# Fitting a minibinder to a strand edge and an acidic rim on a PqqD family protein

An exposed β-strand needs backbone hydrogen-bond partners, the nonpolar side chains around it need cover, and nearby carboxylates are costly to bury without a donor. This site on a bacterial HPr-rel-A system PqqD family protein poses all three problems to a 63-residue minibinder. All structures and outcomes here come from computation and interface scoring, with no experimental measurement.

Target sequence: MNKQLTDITVSDTGFVFNPSTGQTFLLNKTGLFLVKLLQSGVSVKKFPACLEKEYHIQQKEAREDIREFLSLMRDMGFKVEDI

Starting binder: SPPLRLFRVGAMEREGDGYRIYVYDENGEIYKRRFVPTSDEEEAEKILLEAVEEYERIEAENQ

Here is the predicted structure of the unmutated complex.
Amino acid sequence: MNKQLTDITVSDTGFVFNPSTGQTFLLNKTGLFLVKLLQSGVSVKKFPACLEKEYHIQQKEAREDIREFLSLMRDMGFKVEDI
Amino acid sequence: SPPLRLFRVGAMEREGDGYRIYVYDENGEIYKRRFVPTSDEEEAEKILLEAVEEYERIEAENQ
Repeated sequence: MNKQLTDITVSDTGFVFNPSTGQTFLLNKTGLFLVKLLQSGVSVKKFPACLEKEYHIQQKEAREDIREFLSLMRDMGFKVEDI
Repeated sequence: SPPLRLFRVGAMEREGDGYRIYVYDENGEIYKRRFVPTSDEEEAEKILLEAVEEYERIEAENQ
């Protein structure tokens, strides 16, 4: 089951509702930032540069975190690019 | 690199007349699981946020 990225409902405080399971997740600030990039249509390949700019971490270090984020999104049923 | 908890710090779901809330540790394991007997989703969200903040305070003091 693959969900469209536009089906993500997210609050400014980091709550993300999954209508397929009825669960709501609370993300930290970095997770919320990445979800908003997905909703805006930003390619996953640009996420390392976006994290570097926003949070001042090196892109190489950010890649593992992005893989874990994408794994979380897939677990919730969303179809997302590979990094 | 940041720990697994970087992204999902909590969850909640409707359960009966209330909400079940979950706070996760840095390994993604459940630190706290509570039932909140309210029909008010906003109230349940506030309680979950407070519980996550409490966990974060405790962990900061331990480091």

At the start, V9, G10 and M12 in the binder's first strand pair with the backbone of target L26 and T24. In the preceding loop, binder F7 occupies a helical pocket formed by target T30, G31, L34 and F69 and rimmed by D65 and E68. The binder's helix covers target F15 and L26 with E45, L48, L49 and V52. Each mutant is compared with the template, the best design so far.

## V9A/E45R/L48H

V9A/E45R/L48H is predicted to be deleterious. On the binder's strand, alanine keeps the backbone bond to target L26 but loses valine's packing there. On the helix, R45 still meets target F15, while H48 only grazes it. Thinner nonpolar cover may explain the result.

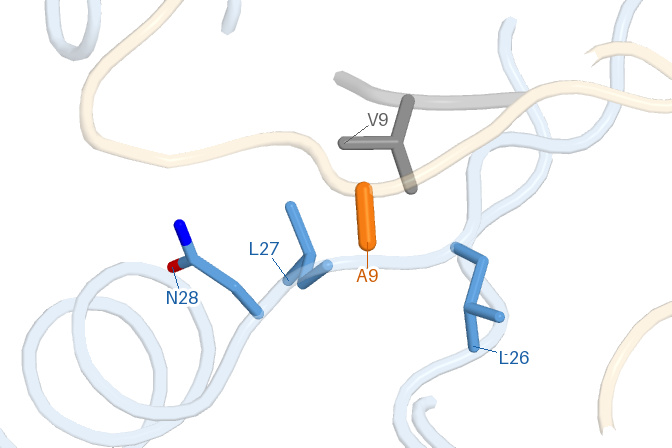
V9A beside target L26, L27 and N28, with the old side chain gray, the new one orange and target residues blue. Dashes in these pictures mark polar contacts in a single prediction; the discussion ignores those that don't recur across predictions.

## P2Q/F7L/E45K/L49A

P2Q/F7L/E45K/L49A scores about level with the template, which is retained. The smaller L7 stays against target T30, G31 and F69 but gives up L34, D65 and E68. Binder A49 scarcely reaches target F15 and L26, K45 still meets F15, and Q2 finds no lasting partner. The reduced packing has no evident net cost.

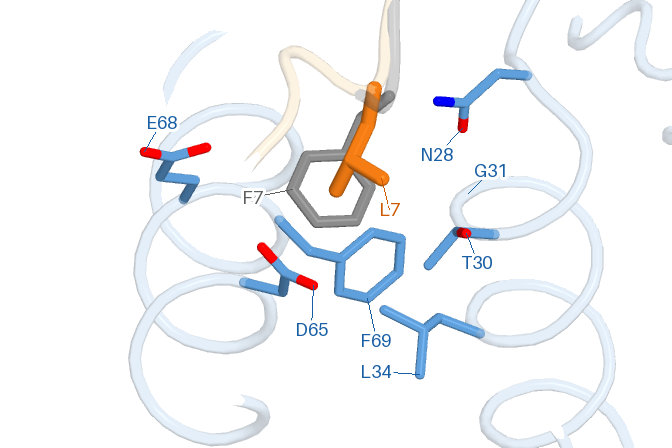
F7L among target N28, T30, G31, L34, D65, E68 and F69.

## S1K/P2R/L49M

S1K/P2R/L49M is predicted to be neutral and is not kept. At the binder's tip, K1 forms a salt bridge with target E61, and R2 brushes target I57. Helix residue M49 keeps target F15 while trading L26 for T13. A terminal salt bridge may be too exposed to water to add much.

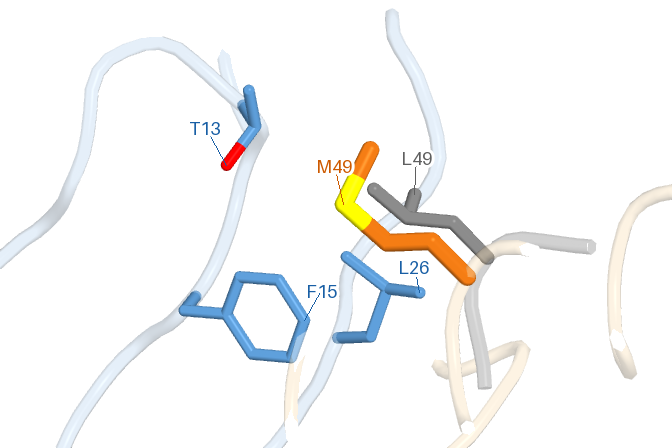
L49M with target T13, F15 and L26.

## V9R/A11V/L49V

With V9R/A11V/L49V, predicted affinity falls. Binder R9 loses the backbone bond and most contact with target L26, which V49 also releases. The backbone bonds from binder L6 and F7 to target N28 disappear too. New contacts, from V11 to target Q23 and from F7 to target L72, apparently do not compensate.

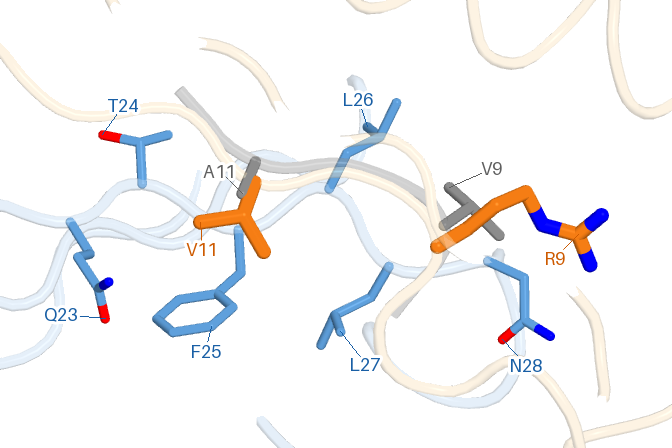
A11V and V9R along target Q23 to N28.

## L4F/E13K/L48M/L49Q

L4F/E13K/L48M/L49Q is inferior by the score. Loop position 4, previously without a stable partner, now reaches target T30, Y55, I57 and D65. However, binder K13 loses glutamate's hydrogen bond to target Q23, and Q49 loosens from target F15 and L26, although M48 holds F15. A substitution that adds contacts can thus be hard to judge in company.

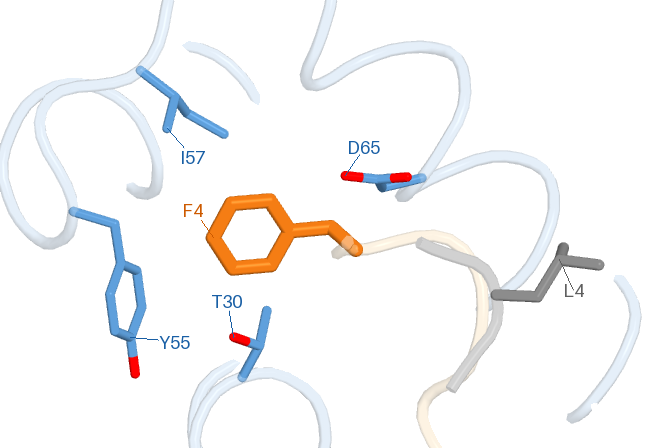
L4F near target T30, Y55, I57 and D65, with the old binder overlaid on the new pose.

## F7P/L49R/E50A

F7P/L49R/E50A leaves predicted affinity about unchanged, so the template stays. Binder P7 retains a backbone bond to target N28 and sits toward E68, F69 and L72. On the helix, R49 gives up target F15 but hydrogen-bonds to the backbone of target T13, while position 50 remains outside the interface. Gains and losses may cancel.

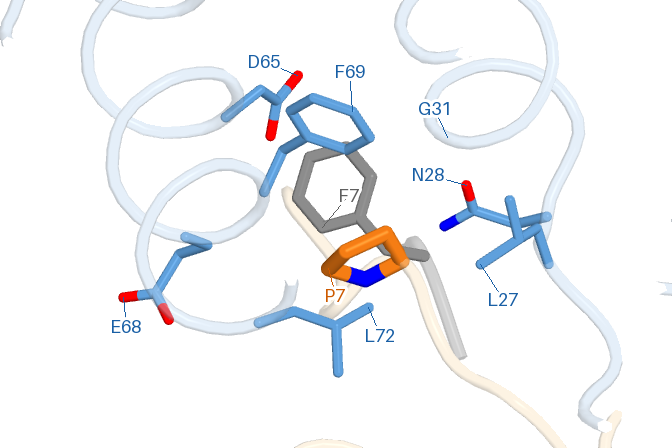
F7P with target N28, E68, F69, L72 and their neighbors.

## V9R/G10N/A11Y

V9R/G10N/A11Y is about as likely to bind as the template, by the model, and is set aside. Binder R9 disengages, and the loop again loses its bonds to target N28. N10 preserves backbone pairing with target L26, while Y11 spans target Q23 and F25. The broad ring may offset the losses, though its effect is not isolated.

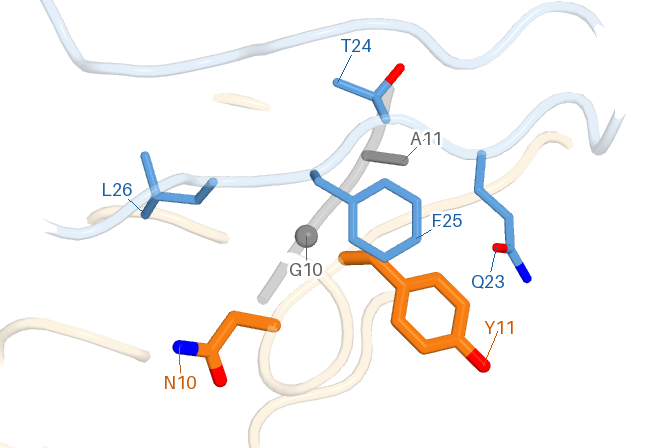
A11Y and G10N opposite target Q23, T24, F25 and L26.

## L4I/A11V/E45D

L4I/A11V/E45D scores below the template. Binder I4 is as unengaged as the leucine was, V11 adds target Q23 to its F25 contact, and the shorter D45 still reaches target F15. These contacts do not explain the decline.

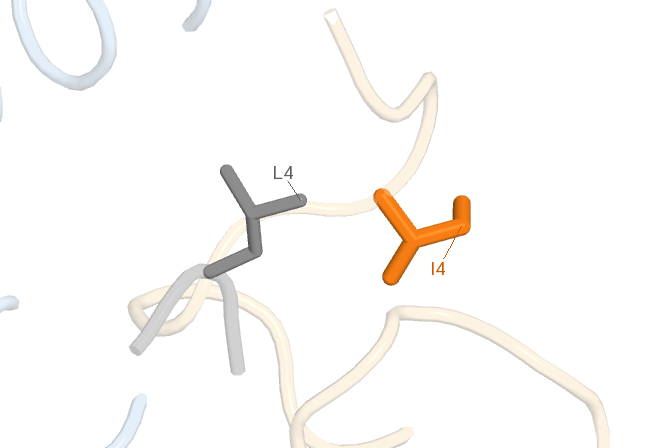
L4I, with the old binder overlaid on the new pose and no target residue near enough to draw.

## F7A/A11S/E45L

F7A/A11S/E45L is predicted to be neutral and is not carried forward. Binder A7 vacates the pocket but keeps its backbone bond to target N28. S11 and L45 maintain contact with target F25 and F15, respectively, while binder M12, E13 and L49 lose some packing. Despite its snug fit, the F7 ring appears dispensable in this combination.

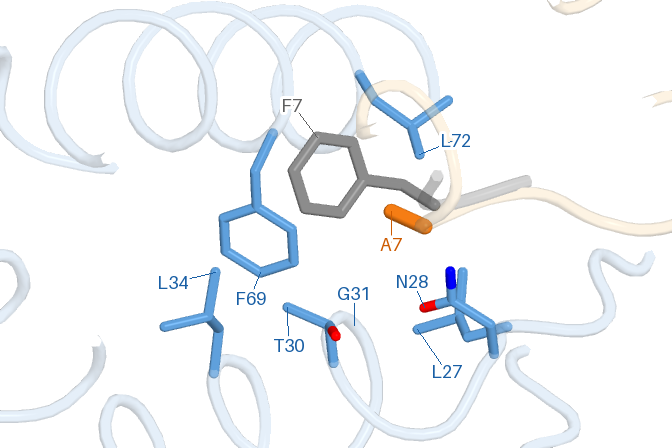
F7A facing target N28, T30, G31, L34, F69 and nearby residues.

## F7R/A11R

F7R/A11R is far less likely to bind, by the model. Long cations replace the ring in the target's pocket and the methyl group against target F25. The binder cannot be placed reliably, so there are no new contacts to interpret.

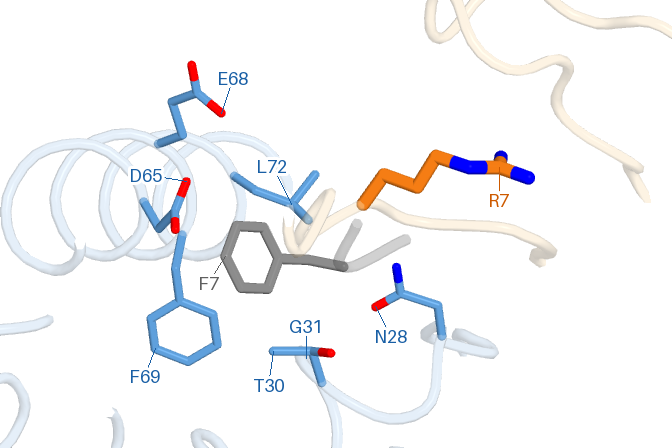
F7R with target N28, T30, G31, D65, E68, F69 and L72.

## R5P/L6Y/L49Q

R5P/L6Y/L49Q scores above the template and replaces it. In the binder's loop, P5 still skims target N28 and Y6 keeps the backbone bond to it. Q49 makes lighter contact than leucine with target F15 and L26. The contacts offer no clear explanation, although proline could help by restricting the loop's conformations.

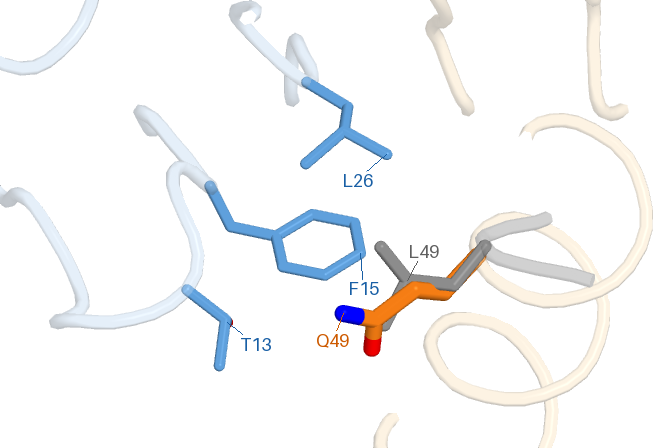
L49Q beside target T13, F15 and L26.

## Y6V/R8Y/A11N/V52R

Y6V/R8Y/A11N/V52R lowers predicted affinity. In the loop, V6 adds contact with target D65 and Y8 with target L27, but binder L4 loses its packing against D65. N11 and R52 still meet target F25 and L26, respectively. Placing a charge at 52, against a leucine, is one possible cost, and disturbing the loop is another.

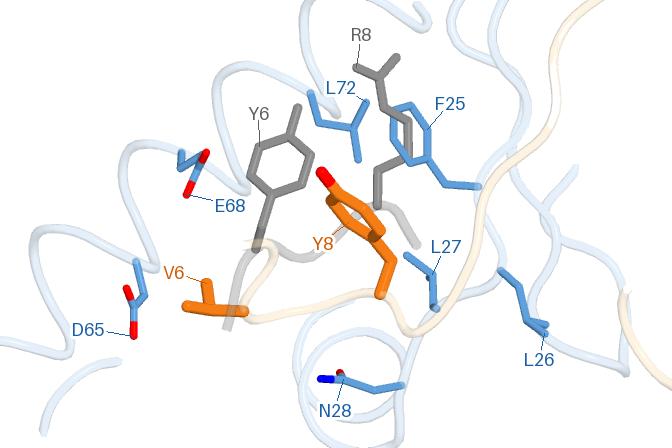
R8Y and Y6V near target F25 to N28, D65, E68 and L72.

## P3S/V9K/A11S/E45M

P3S/V9K/A11S/E45M is predicted to be beneficial and becomes the template. Binder S3 hydrogen-bonds to target D65 through both backbone and side chain, offering donors that proline lacks. K9 keeps valine's backbone bond and packing and adds target L27. S11 stays against target F25 and M45 against F15, while binder L4 gains target I57 and Q49 settles onto F15. Better anchoring of the loop and strand plausibly contributes, but no single substitution can take the credit.

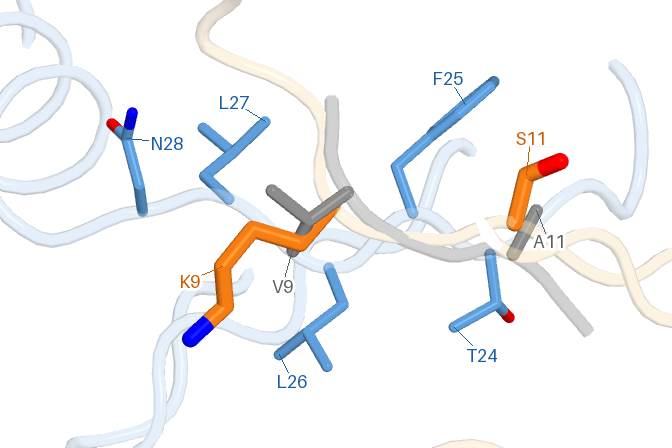
V9K and A11S along target T24 to N28.

## L4I/Q49N

L4I/Q49N is inferior by the score. Binder I4 exchanges target I57 for T30 and loses its backbone bond to target D65, and neighboring S3 loses its D65 bonds as well. N49 still contacts target F15. Isoleucine branches close to the backbone, which may disfavor the loop shape that engages the carboxylate.

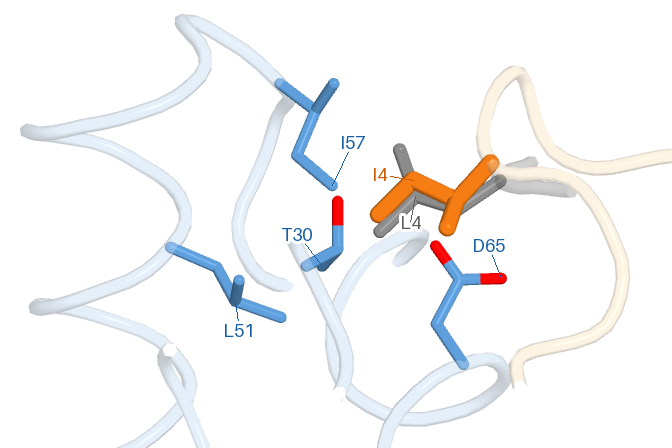
L4I among target T30, L51, I57 and D65.

## F7R/S11R

With F7R/S11R, predicted affinity rises, and this mutant becomes the template. Binder R7 gives up the pocket to lie against target N28, with added backbone hydrogen bonding, and R11 covers target Q23 and F25. The loop rearranges: L4 shifts from target I57 to T30 and Y55, P5 replaces Y6 in bonding to target N28, and S3 loses its side-chain bond to target D65. In this model, binder Y6 fills much of the pocket and hydrogen-bonds to D65.

The same arginine pair scores far below the starting design when made there, so the intervening substitutions matter. One inference is that Y6 supplies a replacement ring that the original loop lacks.

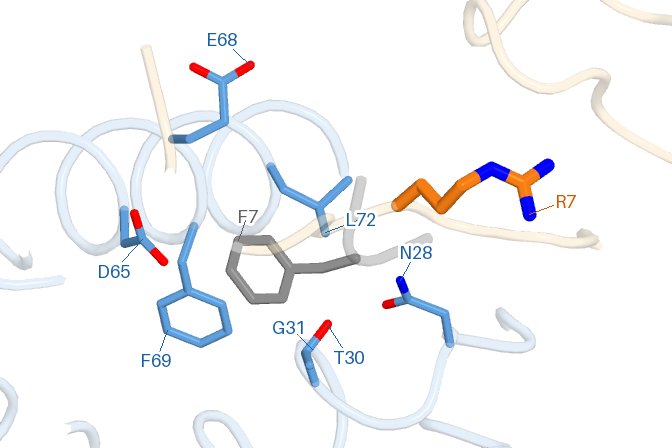
F7R shown with target N28, T30, G31, D65, E68, F69 and L72.

## L4H/R7D/R11M

L4H/R7D/R11M is predicted to be strongly deleterious. Binder H4 loses target T30, Y55 and D65, and D7 loses the backbone bonds to target N28. The bonds from binder P5 to target T30 and from Y6 to target D65 also go, as does K9's packing against target L26. Since M11 retains target Q23 and F25, the loop is the likelier cause, perhaps through lost nonpolar anchoring and repulsion between aspartate and the acidic rim.

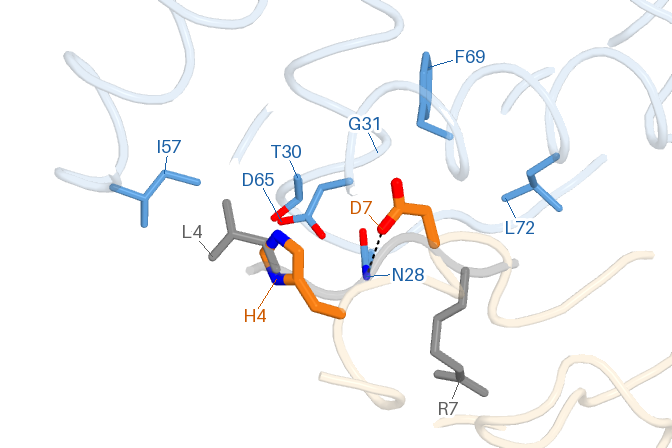
R7D and L4H with target N28, T30, G31, I57, D65, F69 and L72.

## The resulting design

The best design is the F7R/S11R mutant, which carries P3S/R5P/L6Y/F7R/V9K/A11R/E45M/L49Q relative to the start. It scores far above the starting binder, and its interface is predicted with confidence.

Final sequence: SPSLPYRRKGRMEREGDGYRIYVYDENGEIYKRRFVPTSDEEEAMKILQEAVEEYERIEAENQ

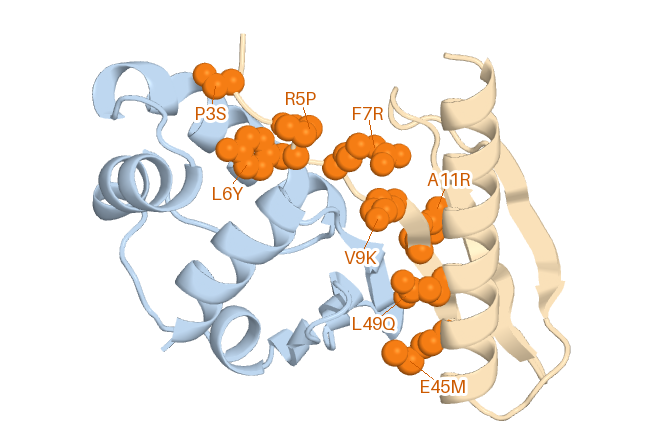
The whole final complex, with the target pale blue, the binder pale orange and side chains that differ from the start as orange spheres.

## What this target wants from a binder

The predictions favor backbone pairing from binder positions 7, 9, 10 and 12 to target N28, L26 and T24. At 9, valine or lysine preserves both pairing and packing with L26, whereas both arginine mutants lose them. Position 11 accepts small or large side chains over target F25, and glutamate at 13 supplies an acceptor for target Q23.

In the loop, the favored arrangement has serine at 3 and leucine at 4 presenting their backbones to target D65, proline at 5, and tyrosine at 6, whose ring and hydroxyl suit a nonpolar pocket with an acidic rim. On the helix, it has nonpolar side chains at 45, 48 and 52 over target F15 and L26, while 49 is permissive.

The predictions argue against isoleucine or histidine at 4, aspartate at 7, and the arginine pair at 7 and 11 on the starting sequence. Each warning comes from combined substitutions, so it applies most securely to the template on which it appears.